# Designing a minibinder against bacterial GrpE

Target, bacterial GrpE: MPKDKTVHHKKDRTSTSDQPKTDAKGKAAVDYHQVAEQLAAENAHIQQQVAELTEALQRERADAVNLRRRNDEQVASLHSTVKAGIIKDLLPVIDNFERALQHIPPELADNDFVKGVEGIVKQFAKTLADLGVERIKTVGEPFDPHVHEAVSMEEGDGKQEIVCEELQSGYCMGSEVIRHAMVRVKS

Starting binder: SPSWRIRAYRKALELLREALEFLDRSPGYDDEIYDDLKESVERVERRIERKLGRVLAEEARRRR

Predicted complex (target, then binder):
């Protein structure tokens, strides 16, 4: 309880000639030296309590800062996880539409269905871009195992590993690779 | 925020539904290719609808 103490502050009255006067029952008059010692002890106790509460408060503040930082990190991780999950769910559809386009007979190139499928693939790409998802660059790029998965190696000039064919598209969101691009590499 | 999740799911659903509308209106040149495309879109649409439904139910509980 933060109520006032029962000991009252008194003016500092010192008297070297002040002898306690005993009353009818032998009780001495108020001993200001003894009251001053009591007040000093209570002050020291209160100051110790303030120090302890101050330390506890600092620990609680540090804990709150750490909890808030950890919570912010968890929220950011959840947002990234949900985005990646949605994209991974969409990938099979994207793959099927792209596969349908890869083997179009020449006599069907102007077919309305084929043109519509091309339009849908473009809309997939736009939706992915709106979500911050980029297609991994492949053909003509140096092979990079961080974003490419090589399923075969063809003989080339032997100078450097270059992606020669994209077998399946890959996607990344910032530095996170959602799916590696499946490629054929020529060395 | 739950609103960002809901918006992302809705964007994905809009895309899938546009693809279904196109497939429903267009005579396919190859029935097998048409059926494969339609089945994959429908399967993924249902999965995303279920995920969105769970997020919306979760949001409704928090607002009570």

All structures here are modelled, so every effect on binding is a prediction rather than a measurement.

1. Which tag fits the binder mutation K51M: better, worse or tie? Worse, in predicted binding. K51, on the binder's second helix, forms a salt bridge with target D89, whereas uncharged methionine finds no steady partner. Binder I48 also leaves D89, and binder K11 loses its salt bridge to target D130. The missing charge is the likely cause. The starting design remains the incumbent, the best so far.

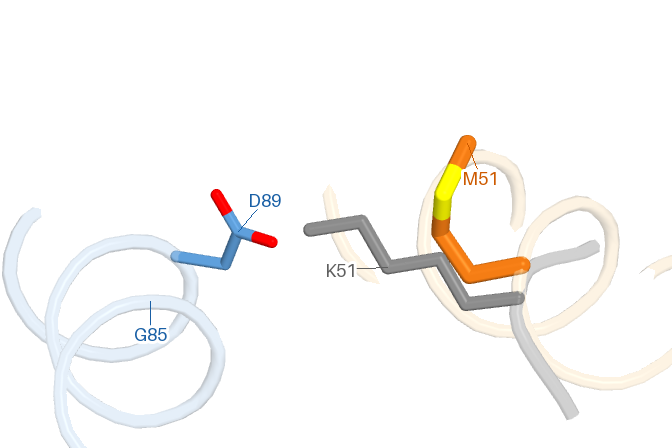
K51M near target G85 and D89, with the old side chain in gray, the new in orange and target residues in blue. Here and below, any dashes link polar atoms that lie close in one sampled model; the text goes by what most predictions agree on, which may be fewer bonds.

2. What verdict would you give R47K? Favourable; predicted binding goes up. One turn from K51, lysine packs against target D89 and forms a salt bridge with it, just as arginine did, while binder Y34 loses contact with target F113. These contacts do not explain the gain. R47K is carried forward in the new incumbent.

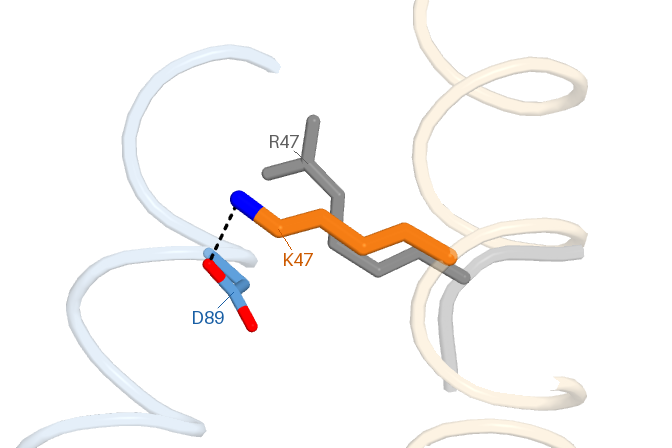
R47K beside target D89.

3. Does S40K make a better or a worse binder? A much worse one, by prediction. S40, on the second helix, hydrogen-bonds to target N96; with lysine there, the binder has no reliable placement on the target. A long, charged side chain probably cannot fit where the small serine does.

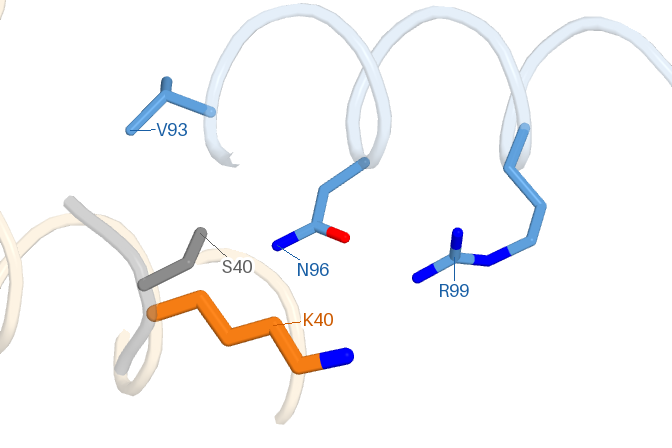
S40K with target V93, N96 and R99.

4. Is S40H better, worse or a tie? Far worse, as modelled. Histidine can form hydrogen bonds, yet trading serine's bond to target N96 for this ring again leaves the complex uncertain. Lysine and histidine differ in chemistry but both exceed serine in size, which suggests that space is the constraint.

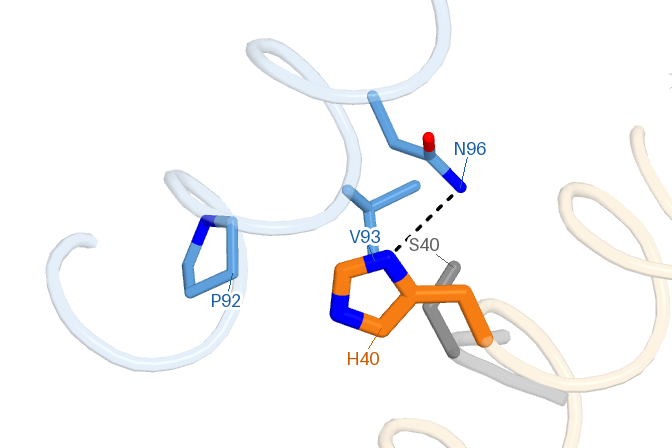
S40H with target P92, V93 and N96.

5. What is your verdict on Y29V? Unfavourable; computed binding goes down. From the loop between the binder's helices, Y29 rests against target I104 and F113. Valine holds no lasting contact, presumably because it is too short to reach these hydrophobic residues.

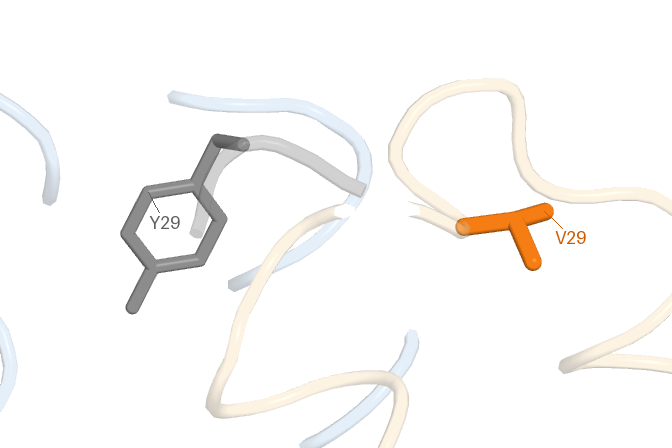
Y29V, with the old binder laid onto the new pose and no target residue close enough to draw.

6. Would K47Y leave us with a better or a worse binder? A far worse one, the prediction says. Tyrosine still lies against target D89 but cannot keep lysine's salt bridge. Elsewhere, binder W4 leaves target H79, W4 and R5 meet target I86, and binder F22 loses target V117. Since arginine and lysine both fare better, position 47 appears to need a positive charge.

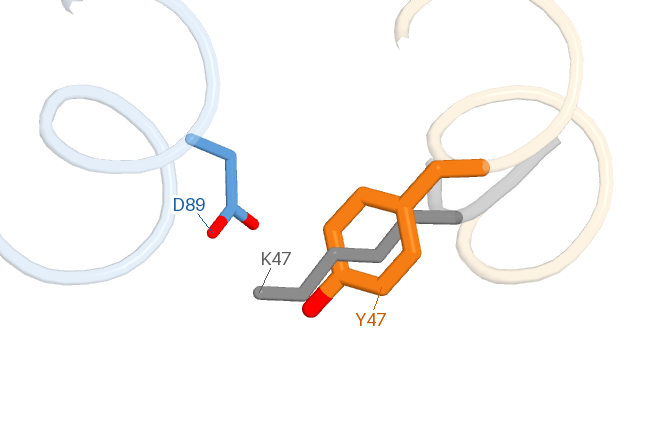
K47Y beside target D89.

7. How would you tag P27V? Worse, in the model. The loop residue P27 only grazes target F113, and valine makes no steady contact, although binder I33 now packs against F113. So little contact is lost that proline's value may lie in shaping the loop.

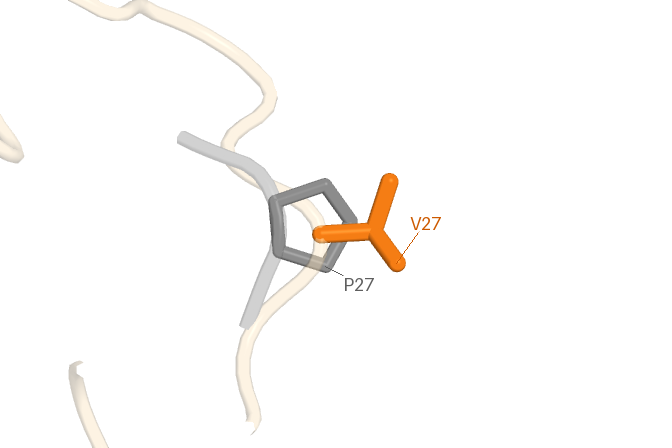
P27V, with no target residue close enough to draw.

8. What verdict does Y29K deserve? Strongly unfavourable; predicted binding falls a long way. Lysine keeps none of tyrosine's packing with target I104 and F113, and binder V41 loses target V93. Valine lacked the ring too, but lysine adds a charge near a hydrophobic patch, which may account for the larger drop.

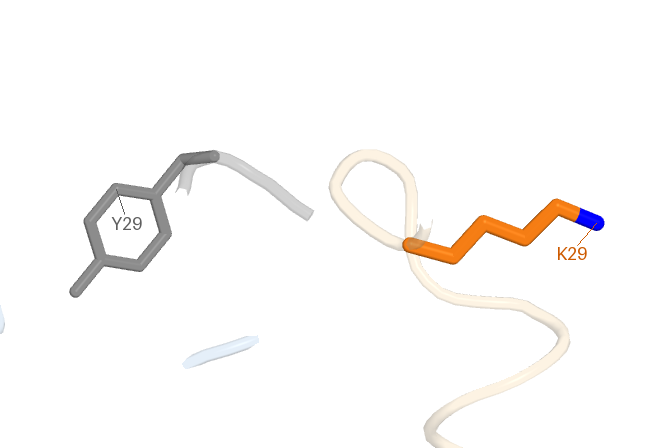
Y29K, with the old binder laid onto the new pose and no target residue close enough to draw.

9. Does L16S turn this into a better or a worse binder? A worse one, as computed. L16, on the first helix, nestles against target L90 and V93, while small, polar serine engages neither. Binder W4 gains target I86 but loses its hydrogen bond to H79, and binder S40 adds packing with target N96. These shifts apparently cannot replace the leucine's hydrophobic contact.

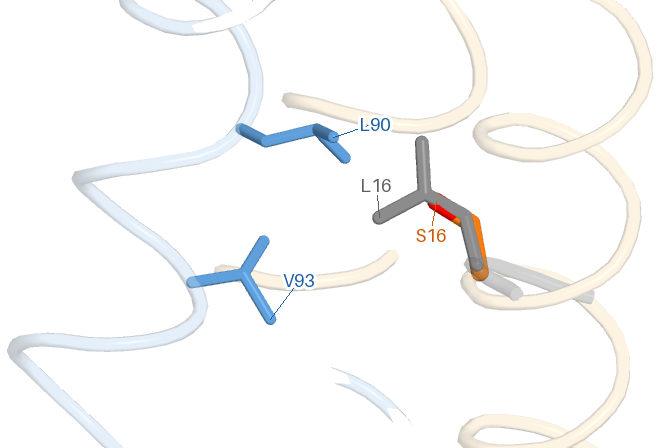
L16S with target L90 and V93.

10. Better, worse or tie for A19L/K51R? Far worse, by prediction. Before, binder A19 on the first helix touches target I120, and K51 pairs with target D89; afterwards, no dependable pose emerges. Arginine keeps the charge, so crowding by leucine is a plausible explanation, but neither mutation is tested alone.

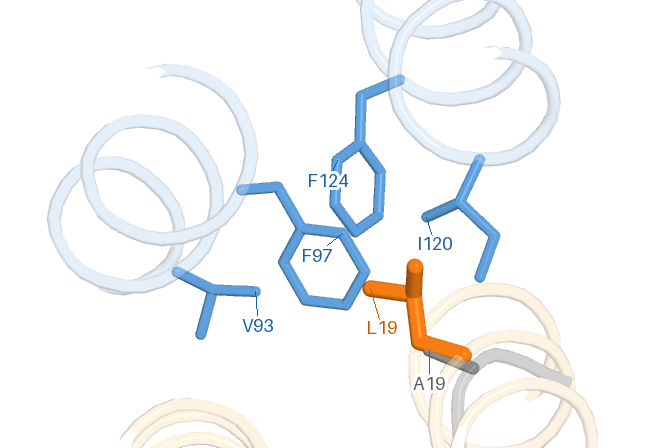
A19L with target V93, F97, I120 and F124, the variant laid onto the earlier design's pose.

11. How would you judge P27L? Unfavourable; modelled binding declines. Leucine gives up proline's faint touch on target F113 without finding a partner, and binder F22 slips off target V117. With both valine and leucine falling short, the loop seems to benefit from proline's restricted backbone more than from hydrophobic bulk.

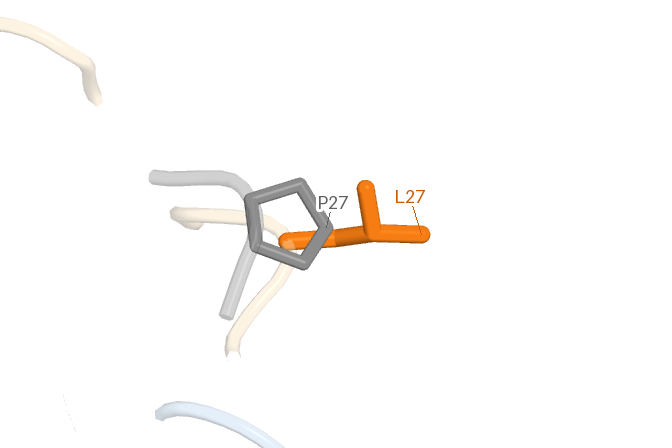
P27L, with no target residue near enough to show.

12. Is the binder better or worse with E39R/V44T? Worse, according to the prediction. Both sites are on the second helix, and position 39 has no steady target contact either way. V44 packs against target L90 and V93, but threonine keeps only V93. Binder V41 also loses V93, and W4 its hydrogen bond to target H79. A hydroxyl may suit this hydrophobic surface poorly, though the charge reversal at 39 could contribute.

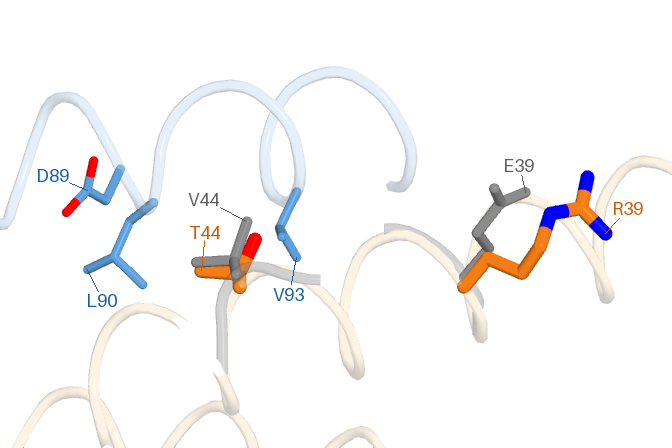
E39R/V44T, with target D89, L90 and V93.

13. Which tag would you put on E18P? Better, in computed binding. On the first helix, glutamate's hydrogen bond to target Q123 gives way to proline packing against that residue. Binder W4, L15 and A19 gain contacts with target L78, L90 and F97 respectively, while binder K11 leaves target T127. Proline usually disrupts a helix, but here it may reseat the helix against the hydrophobic surface. E18P joins R47K in the new incumbent.

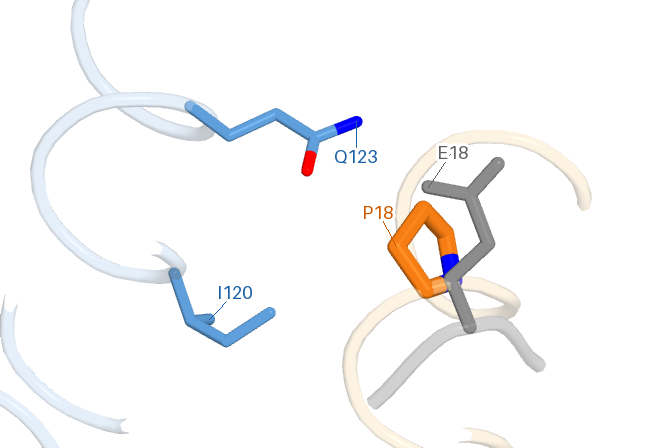
E18P with target I120 and Q123.

14. What is the verdict on V41F? Strongly unfavourable; predicted binding drops sharply. V41, on the second helix, fits against target V93 and F97, and with phenylalanine the binder has no trustworthy position. Both side chains are hydrophobic, so the ring is probably just too large.

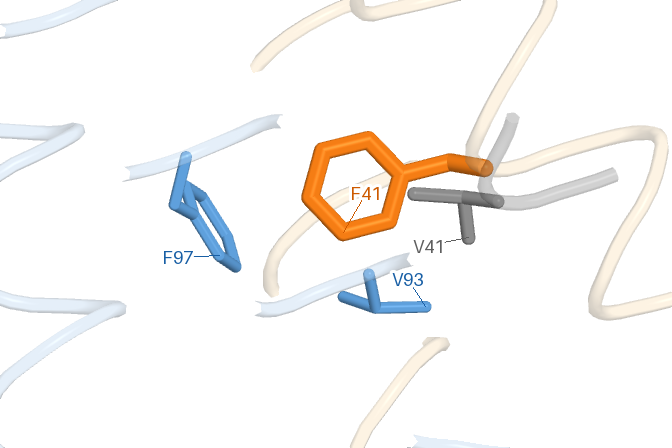
V41F with target V93 and F97.

15. Does A19T give a better or a worse binder? A worse one, as modelled. Threonine keeps alanine's contact with target F97 and adds I120, but binder L15, L16 and P18 lose target L90, V93 and Q123 respectively. A larger side chain may prop the helix away from the target, which would also fit the variant containing A19L.

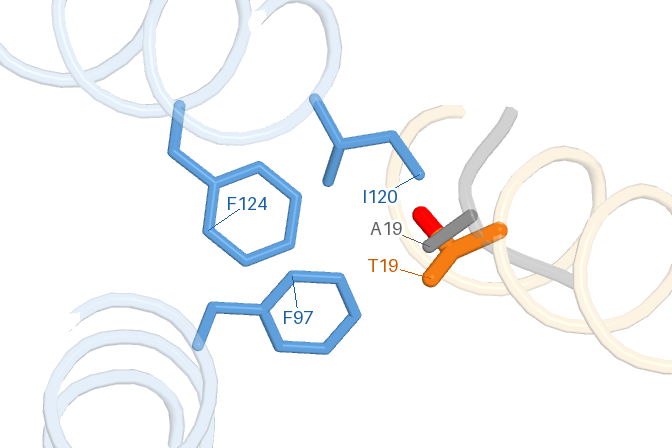
A19T with target F97, I120 and F124.

16. Would you call W4Y/A8M better, worse or a tie? Better, by prediction. Near the start of the first helix, tyrosine keeps tryptophan's contacts with target H79 and V82 but gives up L78. A8 hardly reaches target I86, whereas methionine packs against both K83 and I86. Its long, flexible side chain may fill unused space, although the two mutations cannot be credited separately. Both enter the incumbent.

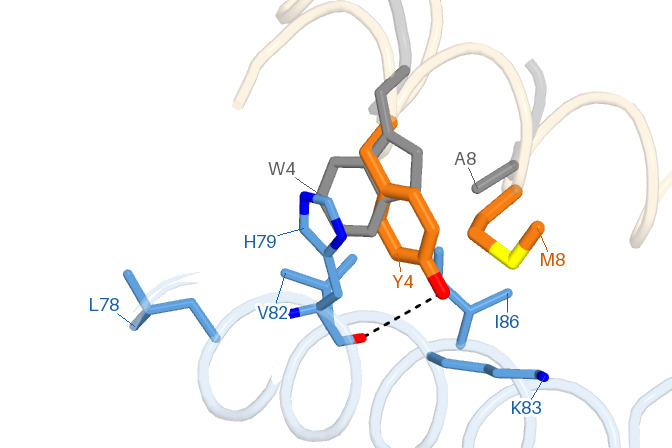
W4Y/A8M with target L78, H79, V82, K83 and I86.

17. What verdict would you give K11R/I33V? Neutral; predicted binding is about flat. On the first helix, K11 brushes target L131, and arginine also skims T127 and D130. On the second, isoleucine and valine alike only graze target A100 and F113. Binder L23 gains F113, and Y29 gains target I104 and L108, with no clear benefit. These conservative swaps are probably too peripheral to matter much, and the incumbent stays.

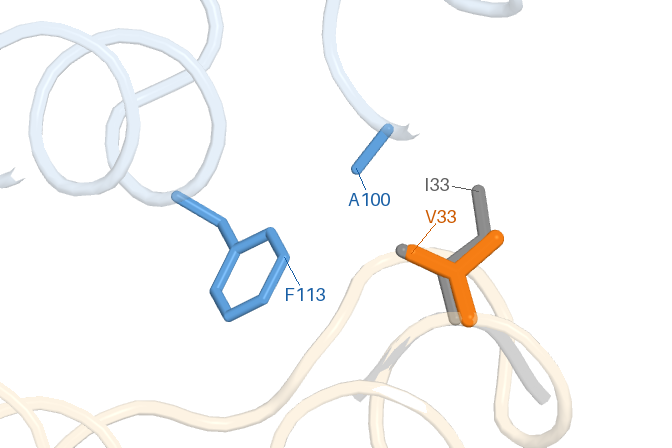
I33V with target A100 and F113.

The best design overall carries W4Y/A8M/E18P/R47K. It is predicted to bind far better than the starting design, with a confidently modelled interface.

Final binder: SPSYRIRMYRKALELLRPALEFLDRSPGYDDEIYDDLKESVERVERKIERKLGRVLAEEARRRR

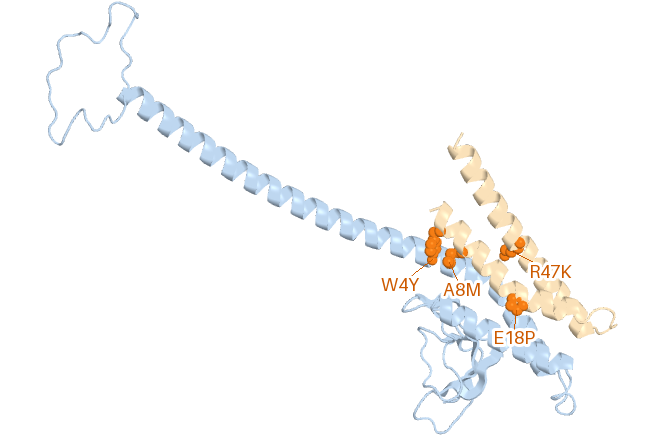
The whole final complex, with the target in pale blue, the binder in pale orange and side chains that differ from the start as orange spheres.

What, then, does GrpE want from a binder? The predictions favor two helices laying well-fitted hydrophobic side chains along its helical surface. Binder A12, L15, L16, V44 and I48 gather around target L90, while A19, L37 and V41 meet target F97. At one end, binder Y4, R5, M8 and Y9 cover the target stretch from H79 to I86; at the other, binder F22 and Y34 rest on target F113. Alongside this core, the predictions favor positive charges at binder positions 47 and 51 facing target D89, a small serine at 40 bonding to target N96, and proline at 18 against target Q123. In the binder's loop they favor keeping P27 and Y29, even though neither holds a steady contact in the final model.

The changes to avoid, on these predictions, are extra bulk at binder positions 19, 40 and 41, loss of charge at 47 or 51, and polar replacements at 16 and, less certainly, 44.